# Editing a nanobody against a Bacteroidales acyltransferase

The target is an acyltransferase from Bacteroidales, possibly a single domain of the full protein. The nanobody's site consists mostly of loops, bordered by strand residues and a helix.

Target sequence: MKIVNRLKKNITIRGLYSLWREYFGLKRKQFGYVGERVVMIPPLNIDNPANVYLYGLNKIEHCTISASIAKFVMKYGAGSAEGLSVHTGNHMRVPGKYYRSIANDDKLNSGQNFDLDVIVEEDVWLGCNVTLLAGVTIGRSSTVAAGAVVTKSLPPYCICGGVPAKPIKFYWTIDQILEHEEKLYPLEERYTRQQLEEIFSRWEKK

Starting nanobody: QVQLVESGGGLVQPGRSLRLSCAASGYSLFSNDVAWYRQAPGKQRELVASITSDGKTNYADSVKGRFTISRDNGKNTVYLQMNSLKPEDTAVYYCNVFFGLYWGQGTQVTVSS

Folding the sequences together gives this model.
């Protein structure tokens, strides 16, 4: 026991353990949920896997996920290329205080929630080195281009990108989307024509 | 599972006002597009008002000038101010995020004398 404690204090040994943990130390049972056909390619730097939910047919690779309080959710069929960065938390700002000096009472008195879920809907494709910030949802079947920083939620069935990320183009017509929805989703989970028309109208107004 | 909670419904006389609230826990209404829908008995659910994450609003023609959707920047809450209520506004009102995929349980609004 004394030898083990001495090894834990050795900076080289702690460095090797940290590297081992990123490559081998995460077990699927530590996650909030891991469905079927989930591919995880190390290194994985995940601070709280209990808040990470991977519904199935997912891929994460060489990623950093900070979800200490709020949750990160990938729904069925969503995947990411390497370098995904997810952050579900924010810091409070108070005039006259350094942000690292903010007390818990200040946060409680603000009435604001600084930890907000990040949700990647079904069939989303995240390009390499995408960053997702607190509270964003990536709409069903959207593509987020490589290097994007997502600060606001993005619509479904859309190619999106940039810093900050913006919708660029819907890649299917409404009729094609409805056909896709009919083949993949039960009726109660489908977008309707009316919903898709509203989504397109709001994003096509330039 | 995402949960949204509507509140503020009730029974009111024609011409009066109500303010509905939609709150979520652990889910950002500020970073998302949010909409209010309503469903009267025997009718399809219809869009009433929407607000984008950047603050752009849209209203159904039947409620323009009477209803106002708004967001409280610090409280993760979206409101529907309903003025000059009419009997045809009687419905269950739902808040919804992301255009139809996440729904609350609804709050009843009844406008009658």
């Amino acid at each position: 026991m004394k030898i083990v404690n001495r090894l834990k204090k050795n900076i080289t040994i702690r460095g090797l353990y940290s590297l081992w943990r990123e490559y081998f130390g995460l077990k699927r049972k530590q996650f909030g949920y891991v469905g079927e056909r989930v591919v995880m390619i190390p290194p994985l730097n995940i601070d709280n896997p209990a808040n990470v939910y991977l519904y199935g047919l997912n891929k994460i690779e060489h990623c950093t996920i900070s979800a200490s309080i709020a949750k990160f959710v990938m729904k069925y069929g969503a995947g990411s290329a390497e370098g995904l960065s997810v952050h579900t938390g924010n810091h409070m700002r108070v005039p006259g205080k350094y942000y690292r000096s903010i007390a818990n009472d200040d946060k409680l008195n603000s009435g604001q929630n600084f930890d907000l879920d990040v949700i990647v809907e079904e069939d989303v494709w995240l390009g390499c080195n995408v960053t997702l910030l607190a509270g964003v949802t990536i709409g069903r079947s959207s593509t987020v281009a490589a290097g994007a920083v997502v600060t606001k939620s993005l619509p479904p069935y859309c190619i999106c990108g940039g810093v900050p990320a913006k919708p660029i183009k819907f890649y299917w017509t409404i009729d094609q989307i409805l056909e896709h929805e009919e083949k993949l989703y039960p009726l109660e989970e489908r977008y309707t024509r009316q919903q898709l028309e509203e989504i397109f109208s709001r994003w096509e107004k330039k | 599972q995402v949960q949204l909670v509507e509140s503020g419904g009730g029974l009111v006389q024609p011409g009066r006002s109500l303010r509905l609230s939609c709150a979520a826990s652990g889910y950002s209404l500020f970073s998302n597009d949010v909409a209010w829908y309503r469903q009267a008995p025997g009718k399809q659910r219809e869009l009433v008002a929407s607000i984008t994450s950047d603050g752009k609003t849209n209203y159904a023609d039947s409620v323009k000038g009477r209803f106002t959707i708004s967001r409280d920047n610090g409280k993760n809450t979206v409101y529907l101010q309903m003025n000059s209520l009419k009997p045809e506004d009687t419905a269950v009102y739902y808040c919804n995020v992301f255009f139809g995929l996440y729904w609350g349980q609804g709050t009843q609004v009844t406008v009658s004398s």

Every structure and binding outcome here comes from computation, not experiment. Residues are numbered sequentially along each chain, with no antibody numbering scheme.

In the starting model, the binder's CDR1 loop lies against target L116, I119 and S153, while binder D33 forms a salt bridge with target R202. The CDR3 loop reaches target T137, Y191 and the helix. Each step edits the baseline, meaning the best binder so far.

## Step 1: Y27T

If Y27T is made, binding is likely to be comparable. In CDR1, Y27 rests on target I119 and hydrogen-bonds to target T137, whereas the shorter threonine only grazes the surface. Binder F99 gains a backbone hydrogen bond to target Y191, which may compensate. The baseline stays.

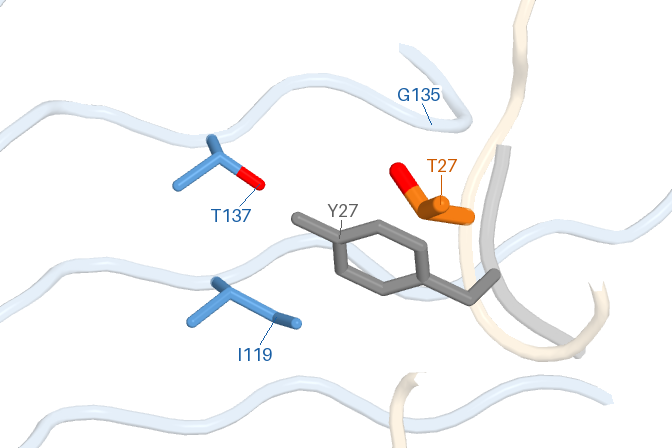
Y27T beside target I119, G135 and T137, with the old side chain gray, the new one orange and target residues blue. Throughout, dashed lines are the polar contacts of just the one model drawn; the description keeps to bonds found in a majority of the models.

## Step 2: F30I, F99L and L101P

When F30I, F99L and L101P are modeled, the complex is about as stable as before. The pose shifts. In CDR3, L99 trades target I199 and R202 for W203 and a backbone hydrogen bond to Y191, while binder P101 extends its position's packing from target Y191 to E189 and R190. CDR1 position 30 remains marginal. Gains and losses appear to cancel, and nothing is kept.

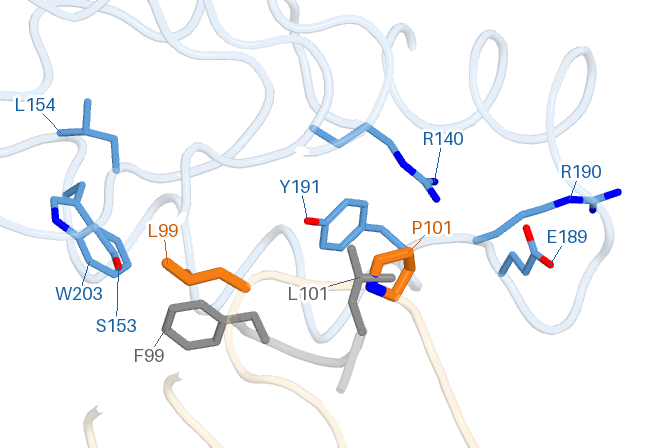
F99L and L101P near target E189, R190, Y191 and W203.

## Step 3: F30E, F98Y and F99L

Together, F30E, F98Y and F99L seem to diminish predicted affinity. Binder F98 originally lies on target T137, I138 and G139, where an added hydroxyl might fit poorly. The variant cannot be placed reliably, however, so no single edit can be blamed. The baseline stands.

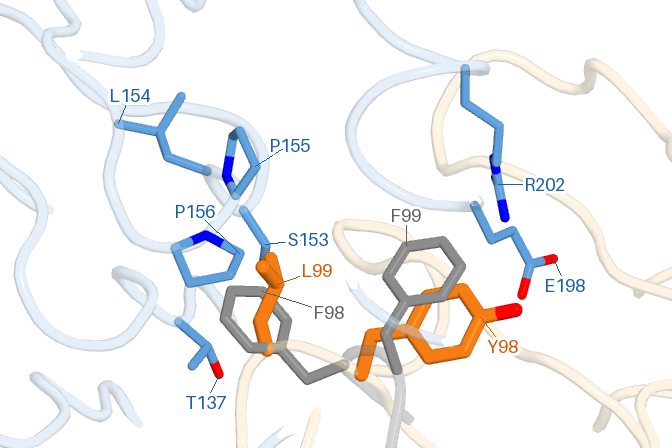
F98Y and F99L laid onto the earlier design's pose, near target T137, S153 and R202.

## Step 4: N32L and L101Y

N32L with L101Y is predicted to weaken binding. In CDR1, N32 hydrogen-bonds to target S153 and the backbone of target G135, which a leucine side chain cannot do. Tyrosine also adds bulk where binder L101 meets target Y191. Either could matter, but the new pose is uncertain. Both edits are dropped.

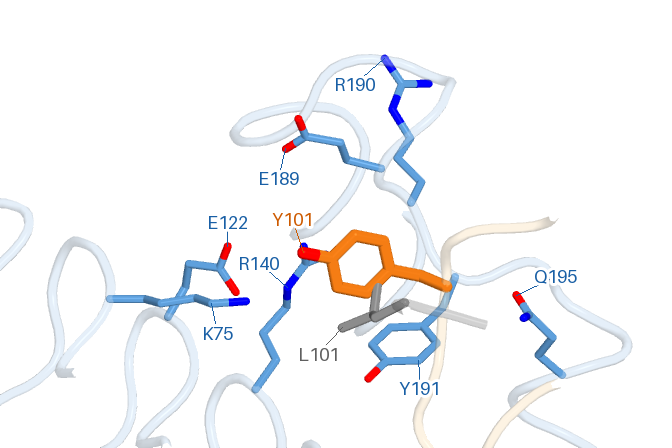
L101Y among target E189, R190, Y191 and Q195.

## Step 5: F99R and L101N

With F99R and L101N, predicted engagement of the target wanes. Binder F99 leans on target I199 and R202, and binder L101 on target Y191. Polar replacements may forfeit this packing, and arginine could repel target R202, though no dependable pose confirms it. The baseline is unchanged.

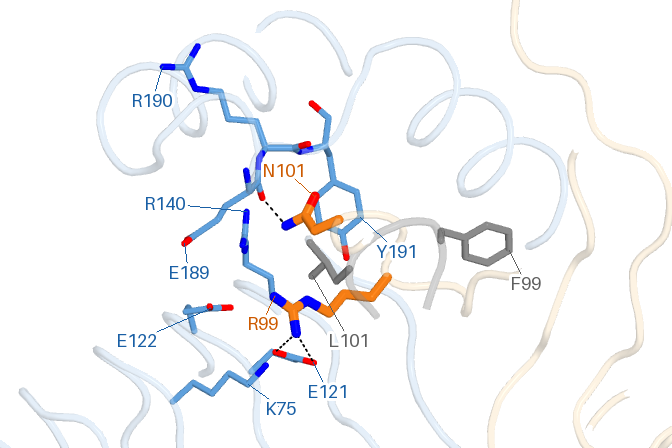
F99R and L101N near target E121, R140, E189 and Y191.

## Step 6: K56S and F99D

Built from the baseline, the variant with K56S and F99D is predicted to be the weaker binder. K56 in CDR2 has no lasting target contact, so suspicion falls on swapping the ring against target I199 for a small, charged aspartate. The pose is unresolved and the edits are not separated. Neither is kept.

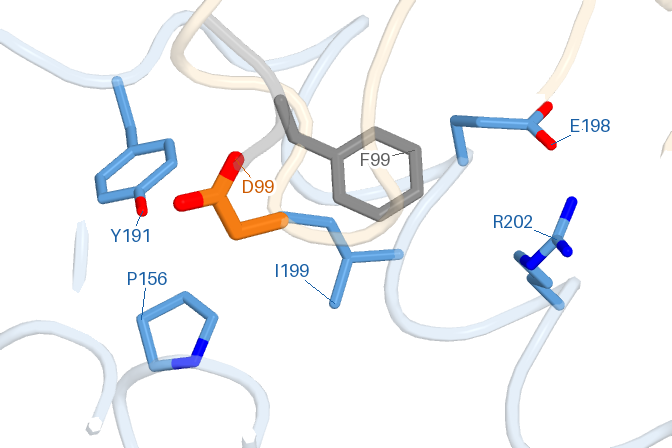
F99D near target E198, I199 and R202.

## Step 7: Y27W, S50R and G100P

If Y27W, S50R and G100P are made, binding is likely to be poorer. The edits remove the binder hydroxyls that bond to target T137 and E198, and stiffen CDR3 near target Q195. The larger side chains may also crowd the site, but without a reliable pose this is conjecture. The starting design remains the baseline.

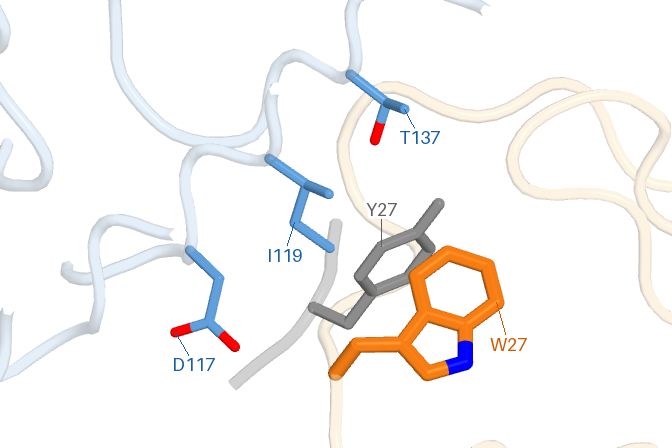
Y27W beside target D117, I119 and T137.

## Step 8: G100L and L101P

When G100L and L101P are modeled, the complex is stabilized. Where glycine only brushes target Q195, binder L100 makes a backbone hydrogen bond to it and packs against target E121. Binder P101 keeps target Y191 and adds E189. Leucine may fill space while proline steadies the loop.

The pose also shifts: binder Y27 exchanges its hydrogen bond to target T137 for bonds to K75 and E121, and binder G26 loses its backbone bond to target D117. Both edits enter the baseline and share the credit.

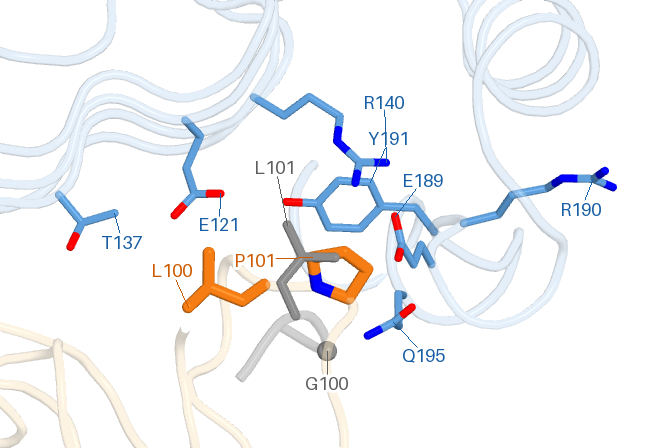
G100L and L101P with target E121, E189, Y191 and Q195.

## Step 9: Y27L

Y27L seems to diminish predicted affinity sharply. The binder's tyrosine now bonds to target K75 and E121 and lies against I119, E121 and T137. Leucine, with neither ring nor hydroxyl, merely skims target I119. The shifted pose probably explains why losing tyrosine costs so much more than in step 1. Y27 stays.

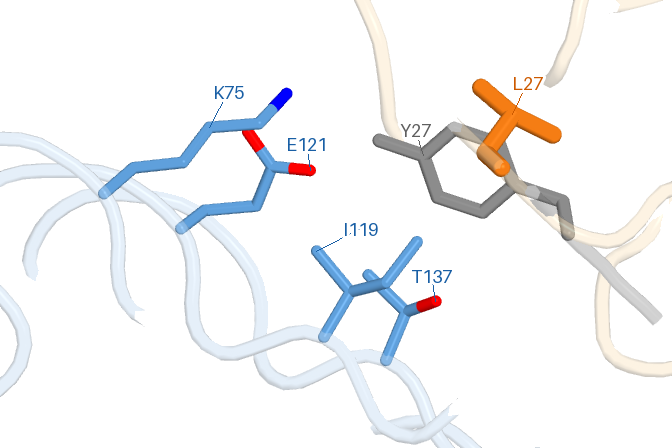
Y27L beside target K75, I119, E121 and T137.

## Step 10: G26A

G26A is predicted to strengthen binding. At this CDR1 position, both residues only graze target D117 and I119, and binder F30 loses its packing on target L116, so the contacts do not explain the gain. Alanine may help by limiting backbone flexibility. G26A joins the baseline.

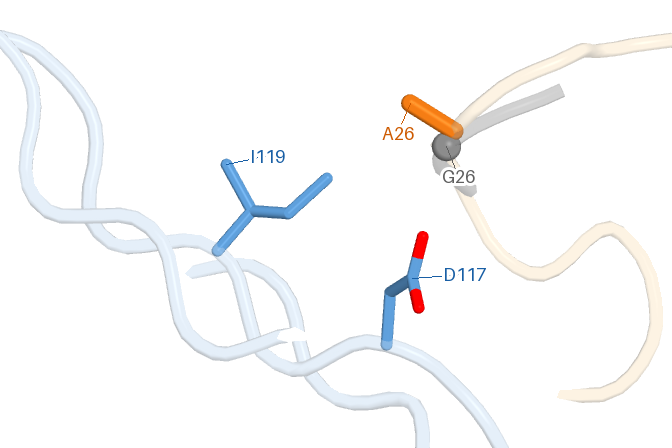
G26A next to target D117 and I119.

## Step 11: S31M, T52E and L100H

With S31M, T52E and L100H, predicted engagement wanes steeply. In CDR1, M31 preserves serine's contacts with target G135 and S153, and in CDR2, E52 gains a salt bridge to target R202. Binder H100, however, loses the packing on target E121 and the backbone bond to Q195, making it the likeliest cause. A new salt bridge does not guarantee a better design, and all three edits are dropped.

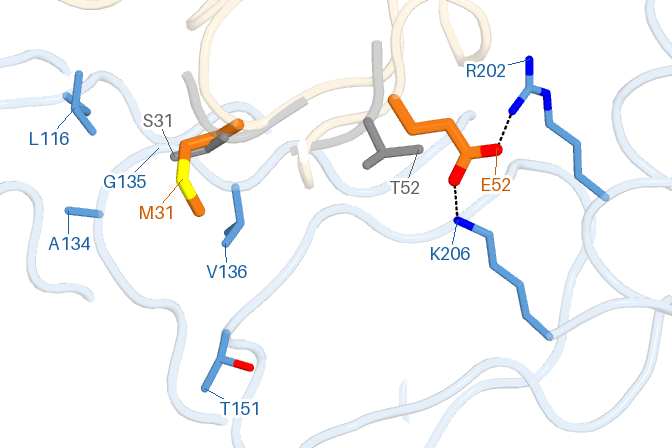
S31M and T52E near target L116, G135 and R202.

## Step 12: L100V and P101G

The variant with L100V and P101G is predicted to be a far weaker binder than the baseline. The shorter valine scarcely reaches target E121 and loses the backbone bond to target Q195. Glycine gives up proline's packing on target E189 and Y191 and probably loosens CDR3. The baseline holds.

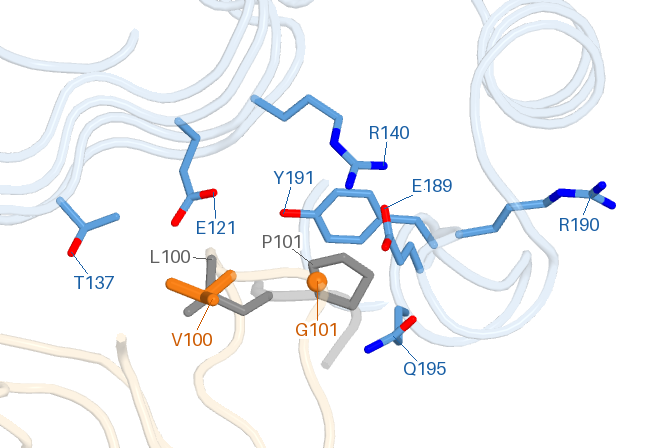
L100V and P101G with target E121, E189, Y191 and Q195.

## Step 13: Y27L

If Y27L is made on the baseline that now carries A26, binding is again likely to be far poorer. This time no trustworthy pose emerges. Loss of the tyrosine's hydrogen bonds to target K75 and E121 remains a plausible cause, and Y27 is retained.

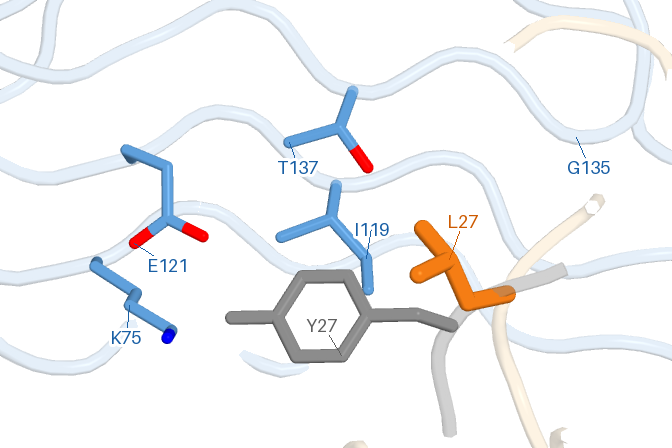
Y27L near target K75, I119, E121 and G135.

## Step 14: S28T, L100W and Y102F

When S28T, L100W and Y102F are modeled, the complex is greatly destabilized. Threonine adds a branch where binder S28 meets target L116 and G135, and tryptophan may be too large beside target E121. Phenylalanine lacks the hydroxyl that binder Y102 presumably uses to bond to target E122. With the pose uncertain, all three are suspect, and none is kept.

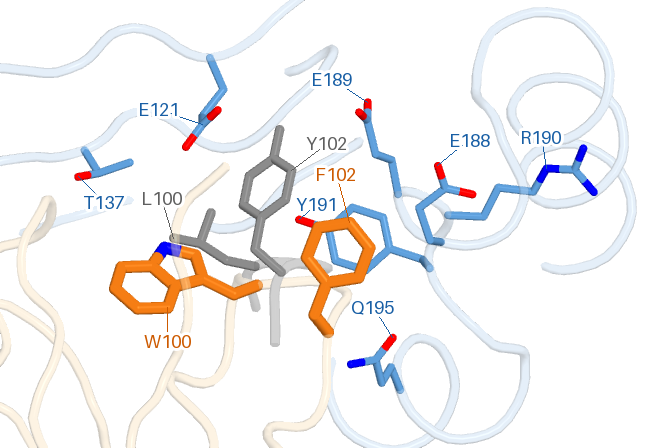
L100W and Y102F near target E121, E189 and Y191.

## Step 15: S31A, F98I and F99L

Together, S31A, F98I and F99L seem to enhance predicted affinity. The CDR3 phenylalanines have moved since the start: F98 now faces the target helix, and F99 covers a broad patch around target T137 and S153. Binder I98 retains target R202 and W203, while binder L99 retains target T137, S153 and the backbone bond to Y191. Binder A31 still touches target G135 but loses its bond to S153.

Although binder P101 gains target R190, the edited residues contact less, so the benefit is not obvious from contacts. Smaller side chains may seat more easily. All three enter the baseline as a set.

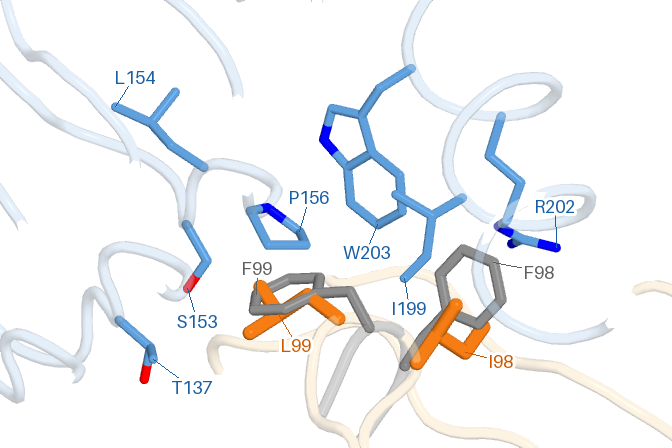
F98I and F99L with target T137, S153, R202 and W203.

## Step 16: L100H

L100H alone is predicted to weaken binding greatly. The variant has no reliable pose, but the more polar histidine probably cannot reproduce leucine's fit against target E121. This supports the suspicion from step 11, and L100 stays.

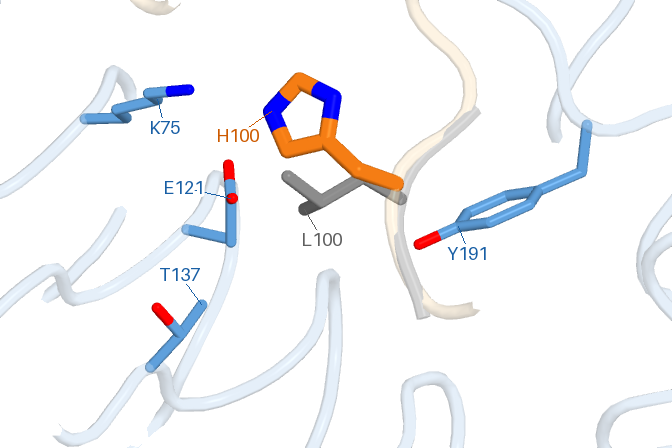
L100H beside target K75, E121, T137 and Y191.

## Step 17: D54W

With D54W, predicted engagement wanes. In CDR2, D54 forms a salt bridge with target K152. Tryptophan lies against the same lysine but cannot pair with its charge, which suggests that charge is worth more than bulk here. D54 stays.

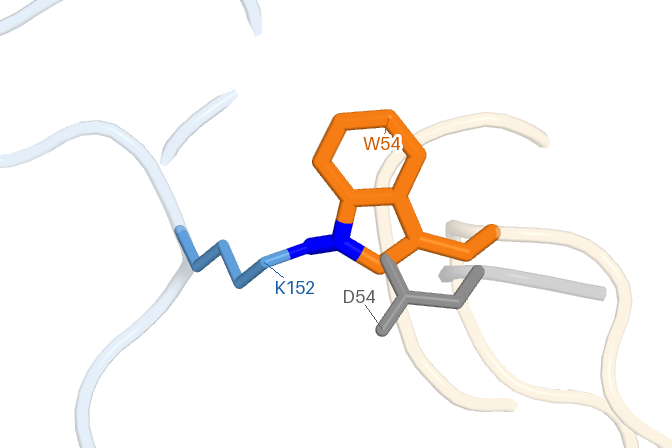
D54W beside target K152.

## Step 18: A26T, N96D and I98Y

The variant with A26T, N96D and I98Y is predicted to be much the weaker binder. Binder T26 remains peripheral, and D96 in CDR3 loses a faint contact with target Q195. Binder Y98 keeps target R202 but trades W203 for E198. Binder Y27 and L100 both stop packing on target E121, which may be the larger cost. The edits are dropped.

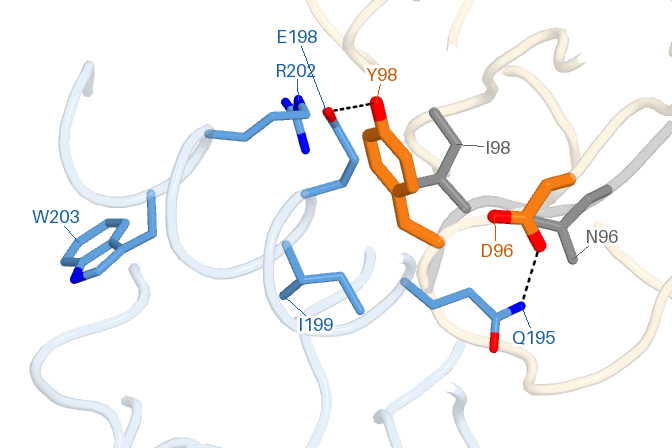
N96D and I98Y near target Q195, E198, R202 and W203.

## The final design

The best design is the baseline from step 15, carrying G26A, S31A, F98I, F99L, G100L and L101P. It is predicted to bind far better than the starting nanobody, with moderate confidence in the modeled interface.

Final nanobody: QVQLVESGGGLVQPGRSLRLSCAASAYSLFANDVAWYRQAPGKQRELVASITSDGKTNYADSVKGRFTISRDNGKNTVYLQMNSLKPEDTAVYYCNVILLPYWGQGTQVTVSS

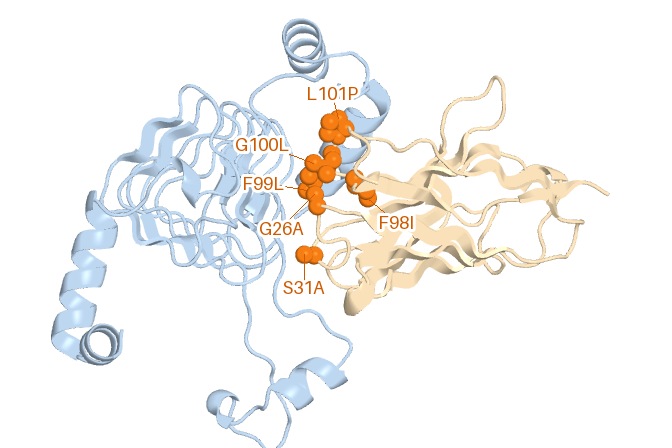
The final complex, with the target pale blue, the binder pale orange and side chains that differ from the start as orange spheres.

## What this target wants from a binder

The predictions favor tyrosine at binder position 27, bonding to target K75 and E121, and leucine at 100, packed against the same glutamate. Single edits give these two the clearest support. They also favor proline at 101 along target E189 to Y191 and medium-sized aliphatic residues at 98 and 99, although that evidence comes from combined edits.

Around this core, the models prefer alanine over glycine at binder position 26, and aspartate at 54 opposite target K152. Binder N32, D33 and Y102 supply polar contacts to target S153, R202 and E122 respectively, but none is tested alone.

In the final pose, the predictions argue against leucine at binder position 27, histidine at 100 and tryptophan at 54. More tentatively, they disfavor tyrosine at 98, valine or tryptophan at 100, glycine at 101 and, from the starting pose, charge at 99. A side chain's fit appears to matter more than how much of the target it touches.